Designing a minibinder against a bacterial IS200-like transposase domain

The target was a bacterial transposase IS200-like domain-containing protein.

Target sequence: MNRMKQAEHLVLRARLPVLRLRKNKALISHLLFQVSEKFQVKIYNNSLNSNHIHLLVKAPTHKQLHDFLRVLTGQIAQKITGAVRGKKNRFSFWLKPVWRRLVHWGRDFLNLHRYIYQNQLETLGLIAYHPRKRQPPPSRLDLVFFCSGLRTENPLKN

Starting binder sequence: DYVEDVFILAMGMISMVYNISKENAGLFEEVQDAMEELAELLLENASDEEIRRQAREVAELALELSEKEYEASGGDDPFYAMMIKEFRKILRRN

A model of the two together, with the target as the first chain:
Amino acid sequence: MNRMKQAEHLVLRARLPVLRLRKNKALISHLLFQVSEKFQVKIYNNSLNSNHIHLLVKAPTHKQLHDFLRVLTGQIAQKITGAVRGKKNRFSFWLKPVWRRLVHWGRDFLNLHRYIYQNQLETLGLIAYHPRKRQPPPSRLDLVFFCSGLRTENPLKN
Amino acid sequence: DYVEDVFILAMGMISMVYNISKENAGLFEEVQDAMEELAELLLENASDEEIRRQAREVAELALELSEKEYEASGGDDPFYAMMIKEFRKILRRN
Repeated sequence: MNRMKQAEHLVLRARLPVLRLRKNKALISHLLFQVSEKFQVKIYNNSLNSNHIHLLVKAPTHKQLHDFLRVLTGQIAQKITGAVRGKKNRFSFWLKPVWRRLVHWGRDFLNLHRYIYQNQLETLGLIAYHPRKRQPPPSRLDLVFFCSGLRTENPLKN
Repeated sequence: DYVEDVFILAMGMISMVYNISKENAGLFEEVQDAMEELAELLLENASDEEIRRQAREVAELALELSEKEYEASGGDDPFYAMMIKEFRKILRRN
């Protein structure tokens, strides 16, 4: 069992653009909270698009991260599709494999954090979609609109 | 741009929504509130002095949050160590 020293960037891609439907957004946010707590996974950033999820994460061990991904992806698929024993179990909700990359602390991490933030702005319609290497920096107005939206998607409300 | 750099760095702290300790939830909300106030000043085209003052307030609160979360995590979380370093650097800029 190897300890993780670095963060990882994970991209979970769904076959269908259903992740941001209101019920599914709430479900995914809830599962991120529960499953990350169960396996002691820290979620440093995330972006929920209609057909994919960006996660910037670290677990104490690679096994815990693996178990987190397995449970998270399984639970999301099961609860969105209603898949049960006795129905066709071959529905492939996720496009495989999970994309993943090691992320080094410092400039690599900070650059990725900015990229995930820009992806969030694109998803909210605050900036136009661009290929990664053409993406403009966010303007002050983009930042304003992003901040005004944060509270409505915050899973920590009590 | 100092204001944009503060904003983006502070976003790193409020993106920790799944992992902020209960003891620091109030301070987490203070960072969010300060960022919202900065956003309102930008939208209203407030003076550069007002905007820079509020940006500094955001950076100071976010640094405090990162220090408290670093302590809550046992003083060995490399994310918070990095964030503390970056906020201290940005607060030294004029």

All structures and binding effects described here were computed, and none was measured.

The first variant made three swaps in the binder's first helix: Leu9Phe, Tyr18His and Asn19Asp. Leu9 had grazed the target's Leu110, Tyr18 had hydrogen-bonded to its Ser29 amid Leu32, Phe33, Ile43 and Pro155, and Asn19 had bonded to its backbone at Val41 and Ile43. The variant ranked lower than its parent, the starting design, and was dropped. Phe9 rested on Leu110, but His18 found no steady partner and Asp19 kept only a contact with Lys42. Losing those hydrogen bonds and the tyrosine's nonpolar contacts probably outweighed any benefit.

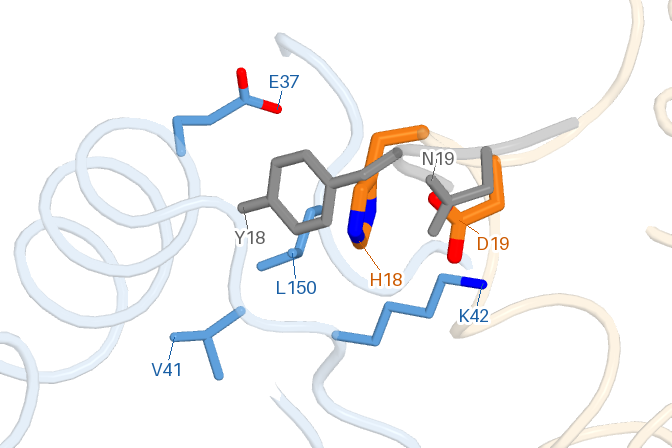
Tyr18His and Asn19Asp near the target's Glu37, Val41, Lys42 and Leu150, with the old binder laid onto the new pose, old side chains gray, new ones orange and target residues blue. Dashes in these pictures mark polar contacts in a single prediction; the text follows the consensus of the predictions, so the two can differ.

Asp1Gln and Met82Phe came next. Asp1 had formed a salt bridge with the target's Arg140, while Met82, in the binder's fourth helix, had lain across the target's Trp105, Gly106, Phe109 and Leu110. The result was a predicted loss. Gln1 held nothing steadily, and Phe82 kept only Gly106 and Leu110. The missing charge could explain this, as could a rigid ring fitting less well than flexible methionine.

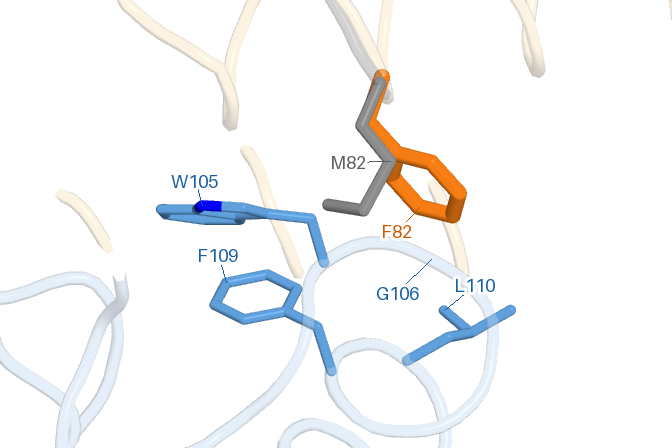
Met82Phe beside the target's Trp105, Gly106, Phe109 and Leu110.

Glu4Leu and Met11Leu altered the first helix, where Glu4 had brushed the target around Arg140 and Leu143, and Met11 had leaned on its Tyr117 and Phe146. The ranking was essentially unchanged, so the parent stayed. Leu4 met Leu143 and Leu11 kept both aromatic partners, suggesting that one medium-sized nonpolar side chain could stand in for another there.

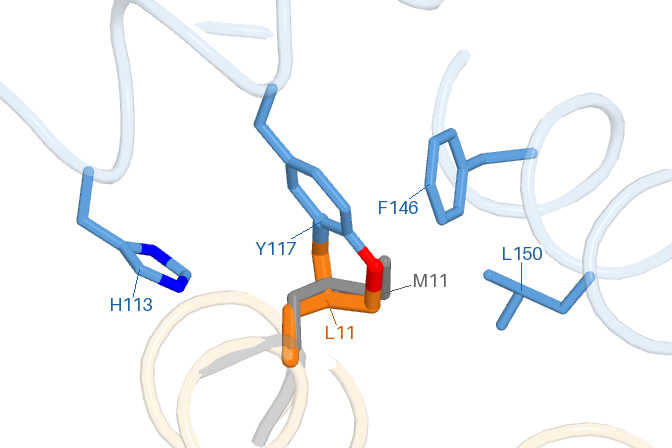
Met11Leu among the target's His113, Tyr117, Phe146 and Leu150.

Tyr80Arg replaced a fourth-helix residue that had only skimmed the target's Lys42. The calculation strongly disfavored it, and the binder could no longer be placed reliably. A positive charge near that lysine may have been repulsive, or the tyrosine may have supported the binder's own fold.

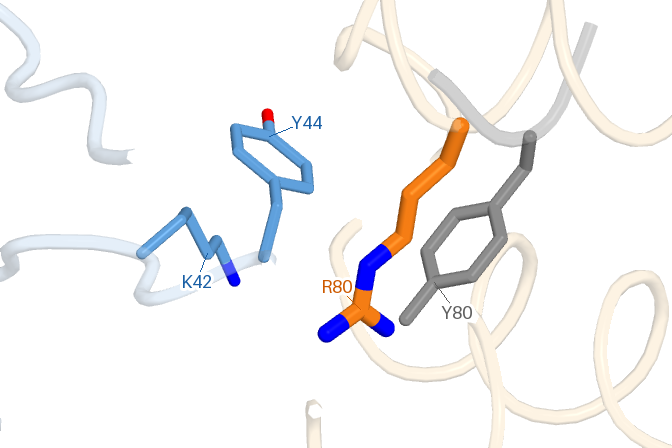
Tyr80Arg with the target's Lys42 and Tyr44.

Val3Glu was paired with Phe79Val. Val3 had lightly touched the target's Arg140, whereas Phe79 had nestled against its Tyr44, Trp105 and Phe109. The predicted loss was large, and the binding arrangement became uncertain. Valine probably could not fill that aromatic pocket, although Glu3 may have contributed.

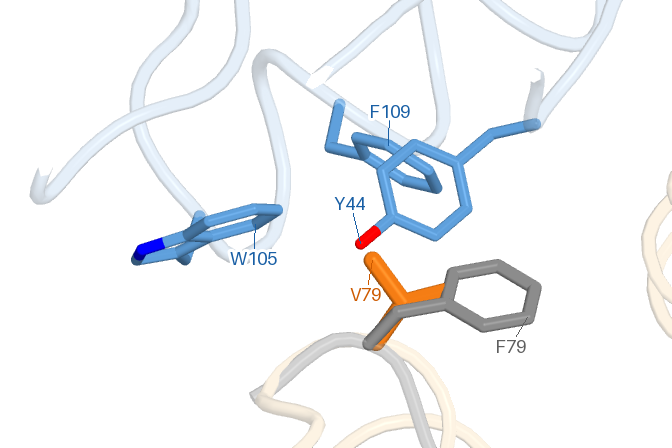
Phe79Val with the target's Tyr44, Trp105 and Phe109.

Leu43Val shortened a second-helix side chain at the fringe of the target's Leu141 and Val144. The predicted effect was about neutral, and the swap was not kept. Val43 made no lasting contact and the binder shifted, so this position seemed to contribute little in that parent.

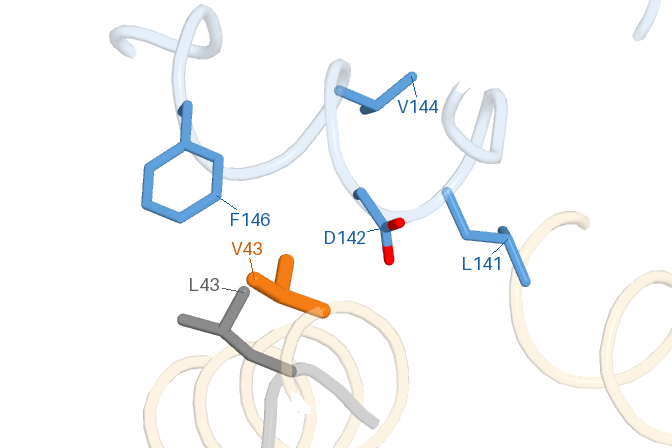
Leu43Val near the target's Leu141, Asp142, Val144 and Phe146.

Asn19Phe and Leu42Trp introduced two aromatic side chains. Asn19 had supplied hydrogen bonds to the target's backbone, and Leu42, in the second helix, had rested against the target's Arg140. This variant was superior by the score and became the parent. Phe19 lay against the target's Phe33, Lys42 and Ile43, while Trp42 covered both Arg140 and Leu143. Burying more nonpolar surface plausibly repaid the lost hydrogen bonds, though neither swap was tested alone.

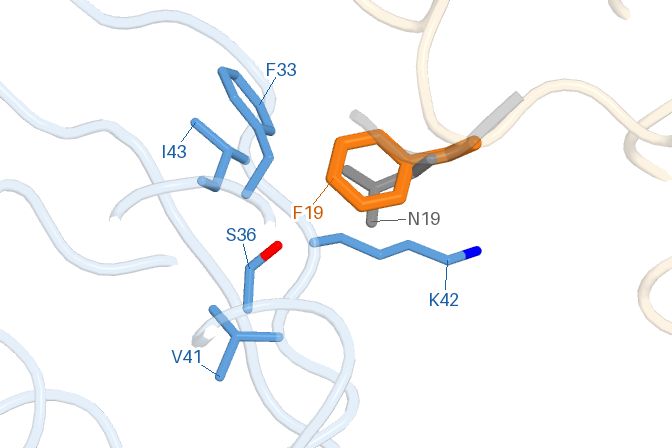
Asn19Phe among the target's Phe33, Ser36, Val41, Lys42 and Ile43.

Ser15Tyr, Val17Gln and Pro78Tyr were tried together. In the new parent, Ser15 had hydrogen-bonded to the target's Tyr117, Val17 had touched its Asn154, and Pro78 had sat on its Trp105. The variant ranked far lower. Tyr15 met the target's Asn45 and Tyr78 kept Trp105, but Gln17 had no stable contact, and the binder moved, separating Phe19 from the target's Phe33. The added bulk may have pushed it out of register.

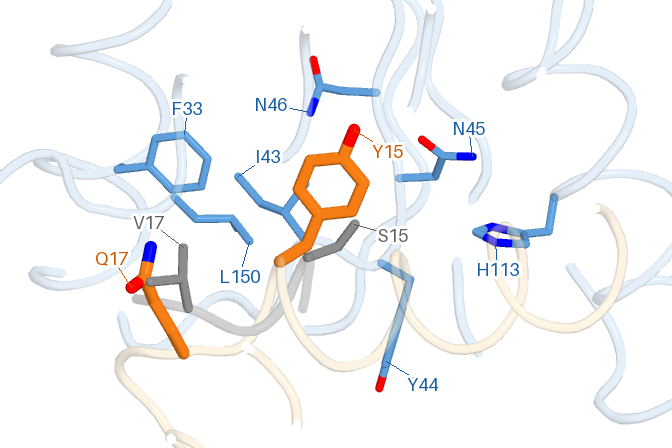
Ser15Tyr and Val17Gln with the target's Phe33, Ile43, Tyr44, Asn45, Asn46, His113 and Leu150.

Ser73Asp changed a third-helix residue that had no regular partner on the target. The predicted effect was positive, and the swap was carried forward. Asp73 formed a salt bridge with the target's Lys42, and the binder's Asp77 gained a hydrogen bond to the target's Tyr44. Because this swap came alone, the gain could be assigned to it, most likely through the new charge pair.

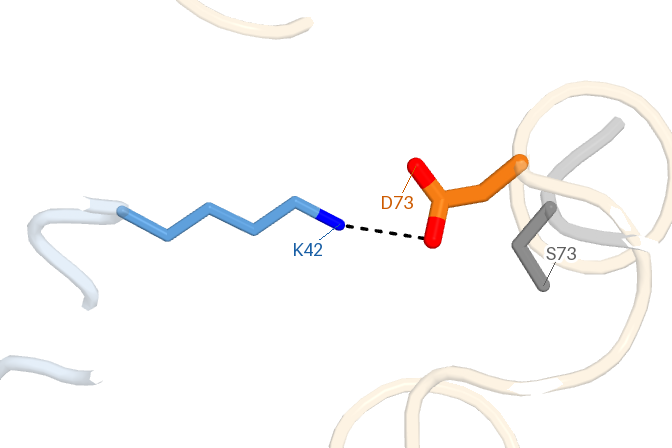
Ser73Asp beside the target's Lys42.

Met11Tyr, Ile14Leu and Phe79Tyr followed. Met11 had contacted the target's Tyr117 and Phe146, Ile14 its Leu150, and Phe79 its aromatic pocket. The calculation favored the combination, which became the parent. Tyr11 kept the old partners, reached the target's His113, and hydrogen-bonded to its Asn45, Gln120 and Tyr117 backbone. Tyr79 stayed in the pocket and added a hydrogen bond to His113, while Leu14 only brushed Leu150. The tyrosines probably helped by adding polar bonds without giving up nonpolar contact, but the three swaps were not separated.

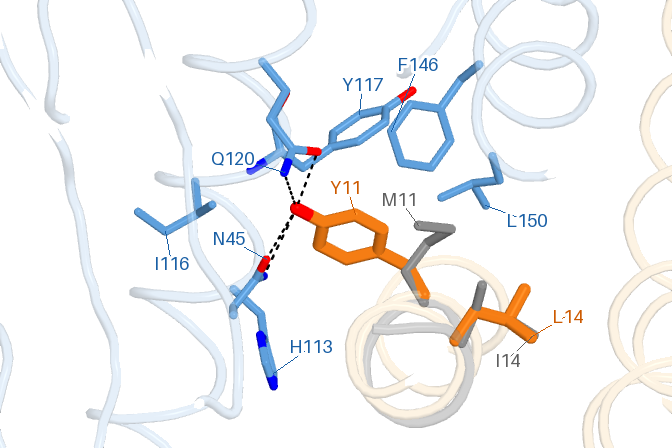
Met11Tyr and Ile14Leu among the target's Asn45, His113, Ile116, Tyr117, Gln120, Phe146 and Leu150.

Glu4Arg and Pro78Gly replaced a glutamate with no steady target contact and the proline resting on the target's Trp105. A large predicted loss followed. Arg4 reached the target's Pro137 and Pro138 but came close to its positively charged Arg114, which lost a salt bridge with the binder's Asp5. Gly78 hardly reached Trp105. Both charge repulsion and the loss of the proline ring were plausible causes.

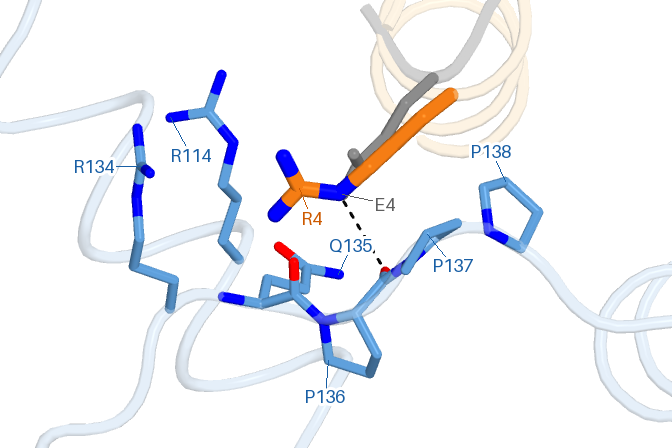
Glu4Arg near the target's Arg114, Arg134, Gln135, Pro136, Pro137 and Pro138.

Tyr79Leu acted alone on the ring that had joined the target's Tyr44, Trp105, Phe109 and His113. It was far inferior by the score, with no dependable placement of the binder. Since phenylalanine had also occupied this pocket, the flat ring probably mattered more than the hydroxyl, and being nonpolar was not enough.

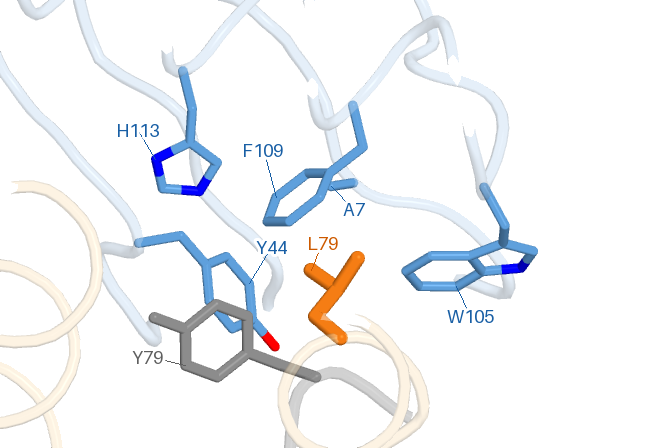
Tyr79Leu with the target's Ala7, Tyr44, Trp105, Phe109 and His113.

Tyr18Met came with two reversions, Phe19Asn and Asp73Ser. Tyr18 had touched the target's Phe33 and Pro155, Phe19 its Phe33, Lys42 and Ile43, and Asp73 had paired with Lys42. The predicted effect was strongly negative. Met18 kept only Phe33, Asn19 did not recover its original backbone bonds, and the salt bridge from position 73 disappeared. Stripping two rings and a charge pair from one patch probably left it poorly held.

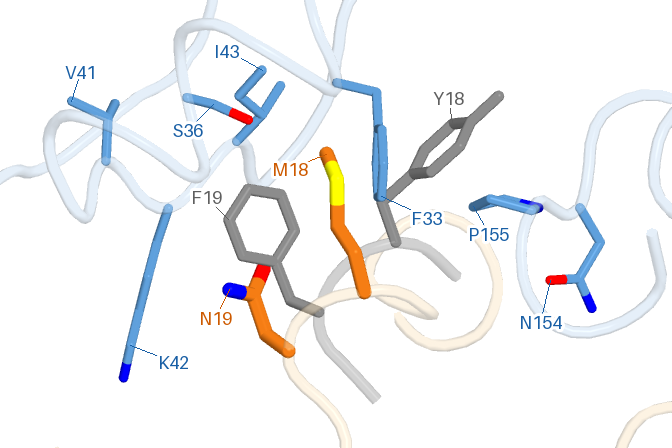
Tyr18Met and Phe19Asn with the target's Phe33, Ser36, Val41, Lys42, Ile43, Asn154 and Pro155.

Tyr79Trp, Met83Tyr and Glu86Gln all fell in the fourth helix. Tyr79 had filled the aromatic pocket, while Glu86 and, faintly, Met83 had touched the target's Leu110. This variant ranked much lower and gave no trustworthy model of the complex. Tryptophan may have been too large for the pocket, but the other swaps could also have been responsible.

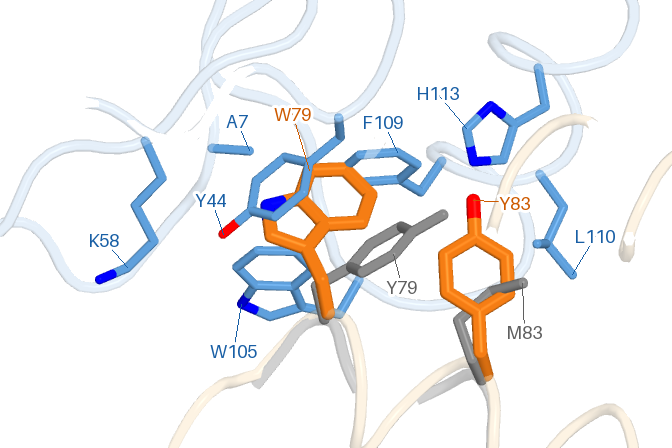
Tyr79Trp and Met83Tyr, laid onto the earlier design's pose, with the target's Ala7, Tyr44, Lys58, Trp105, Phe109, Leu110 and His113.

Val17Leu enlarged a first-helix residue that had just grazed the target's Asn154, Pro155 and Leu156. It was heavily disfavored by the calculation. Leu17 made no steady contact, the binder shifted, and Tyr11 lost its hold on the target's Asn45. The earlier variant with Gln17 had also shifted, hinting that longer side chains fitted poorly here.

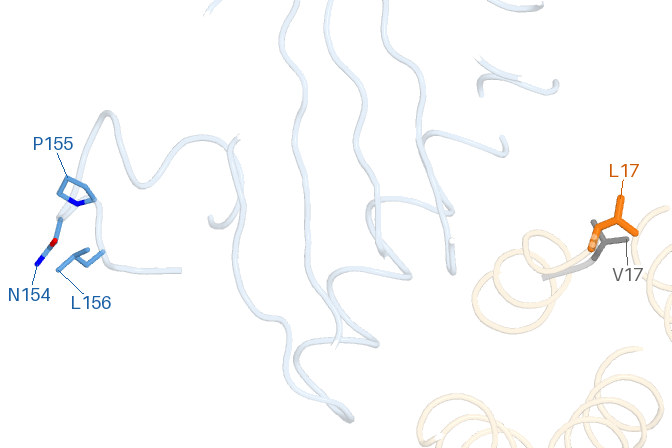
Val17Leu near the target's Asn154, Pro155 and Leu156.

Phe28Asn replaced a second-helix ring that had lain against the target's Leu156. The outcome was a large predicted loss. Asn28 only skimmed the target's Asn154, and Tyr11 lost its hydrogen bonds to the target's Asn45 and Gln120. The ring may have anchored this edge and thereby helped position the first helix.

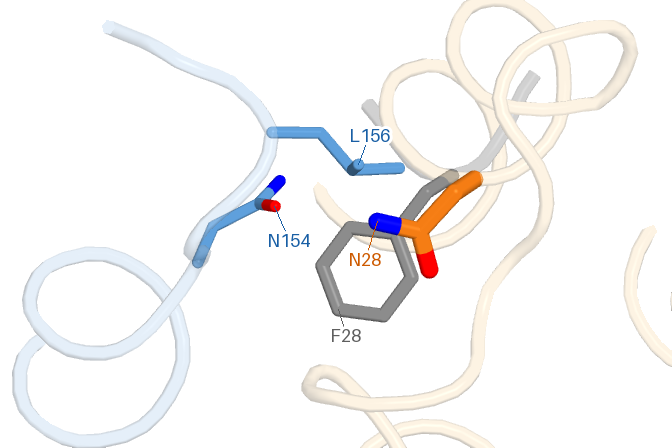
Phe28Asn with the target's Asn154 and Leu156.

Asp5His, Glu36Ser and Met82Gly touched three different helices. Asp5 and Glu36 had formed salt bridges with the target's Arg114 and Arg151, respectively, and Met82 had covered its Trp105, Gly106 and Phe109. The design fell far in the ranking. His5 hydrogen-bonded to Arg114 and touched Leu110, but both salt bridges were gone and Gly82 scarcely met Phe109. Any of these losses could have mattered, as could glycine's tendency to destabilize helices.

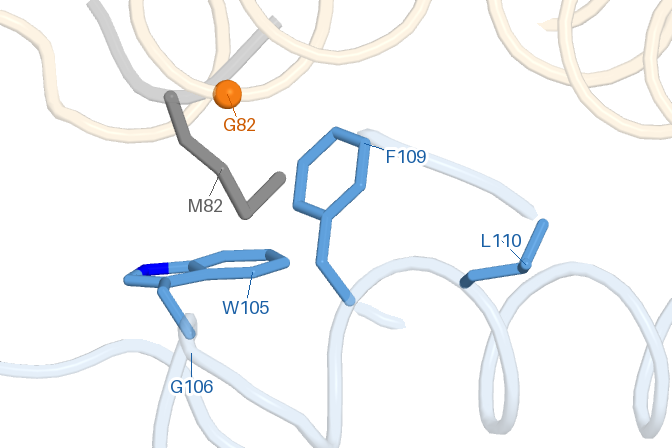
Met82Gly beside the target's Trp105, Gly106, Phe109 and Leu110.

Lys22Asp reversed the charge of a binder loop residue that had made glancing contact with the target's Asn158. The variant proved far inferior by the score. Asp22 had no steady partner, and the binder's Leu9 and Tyr11 lost contact with the target's Leu110 and Asn45, respectively. The local contacts did not explain so large an effect.

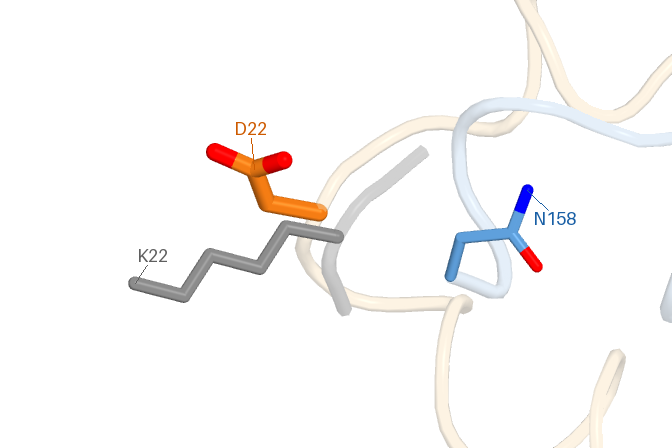
Lys22Asp near the target's Asn158.

The best design overall carried Met11Tyr, Ile14Leu, Asn19Phe, Leu42Trp, Ser73Asp and Phe79Tyr. It ranked far higher than the start, and its interface was predicted with confidence.

Final binder sequence: DYVEDVFILAYGMLSMVYFISKENAGLFEEVQDAMEELAELWLENASDEEIRRQAREVAELALELSEKEYEADGGDDPYYAMMIKEFRKILRRN

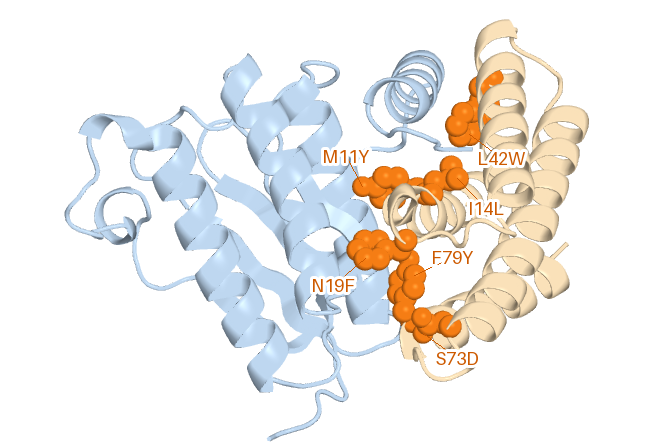
The whole final complex, with the target pale blue, the binder pale orange and side chains that differ from the start as orange spheres.

The predictions favored a binder that met this target's nonpolar patches with aromatic rings. Position 79 needed tyrosine or phenylalanine against the target's Tyr44, Trp105 and Phe109, flanked by the binder's Pro78 and Met82. Tyrosine suited position 11, where it could both touch the target's aromatic residues and hydrogen-bond. The binder's Tyr18 and Phe19 covered the target's Phe33, Phe28 covered its Leu156, and Trp42 covered its Arg140 and Leu143.

Around these rings, the calculation favored acidic binder residues facing basic target ones: Asp73 and Asp77 toward Lys42, Asp5 toward Arg114, and Asp33 and Glu36 toward Arg151. It disfavored variants with aliphatic side chains at 79, a small polar one at 28, glycine at 78 or 82, added bulk at 15 or 17, or arginine near the target's positive charges, though several of these were only tried in combination. It also favored keeping Val17, Lys22 and Tyr80, which had little contact with the target yet were costly to replace.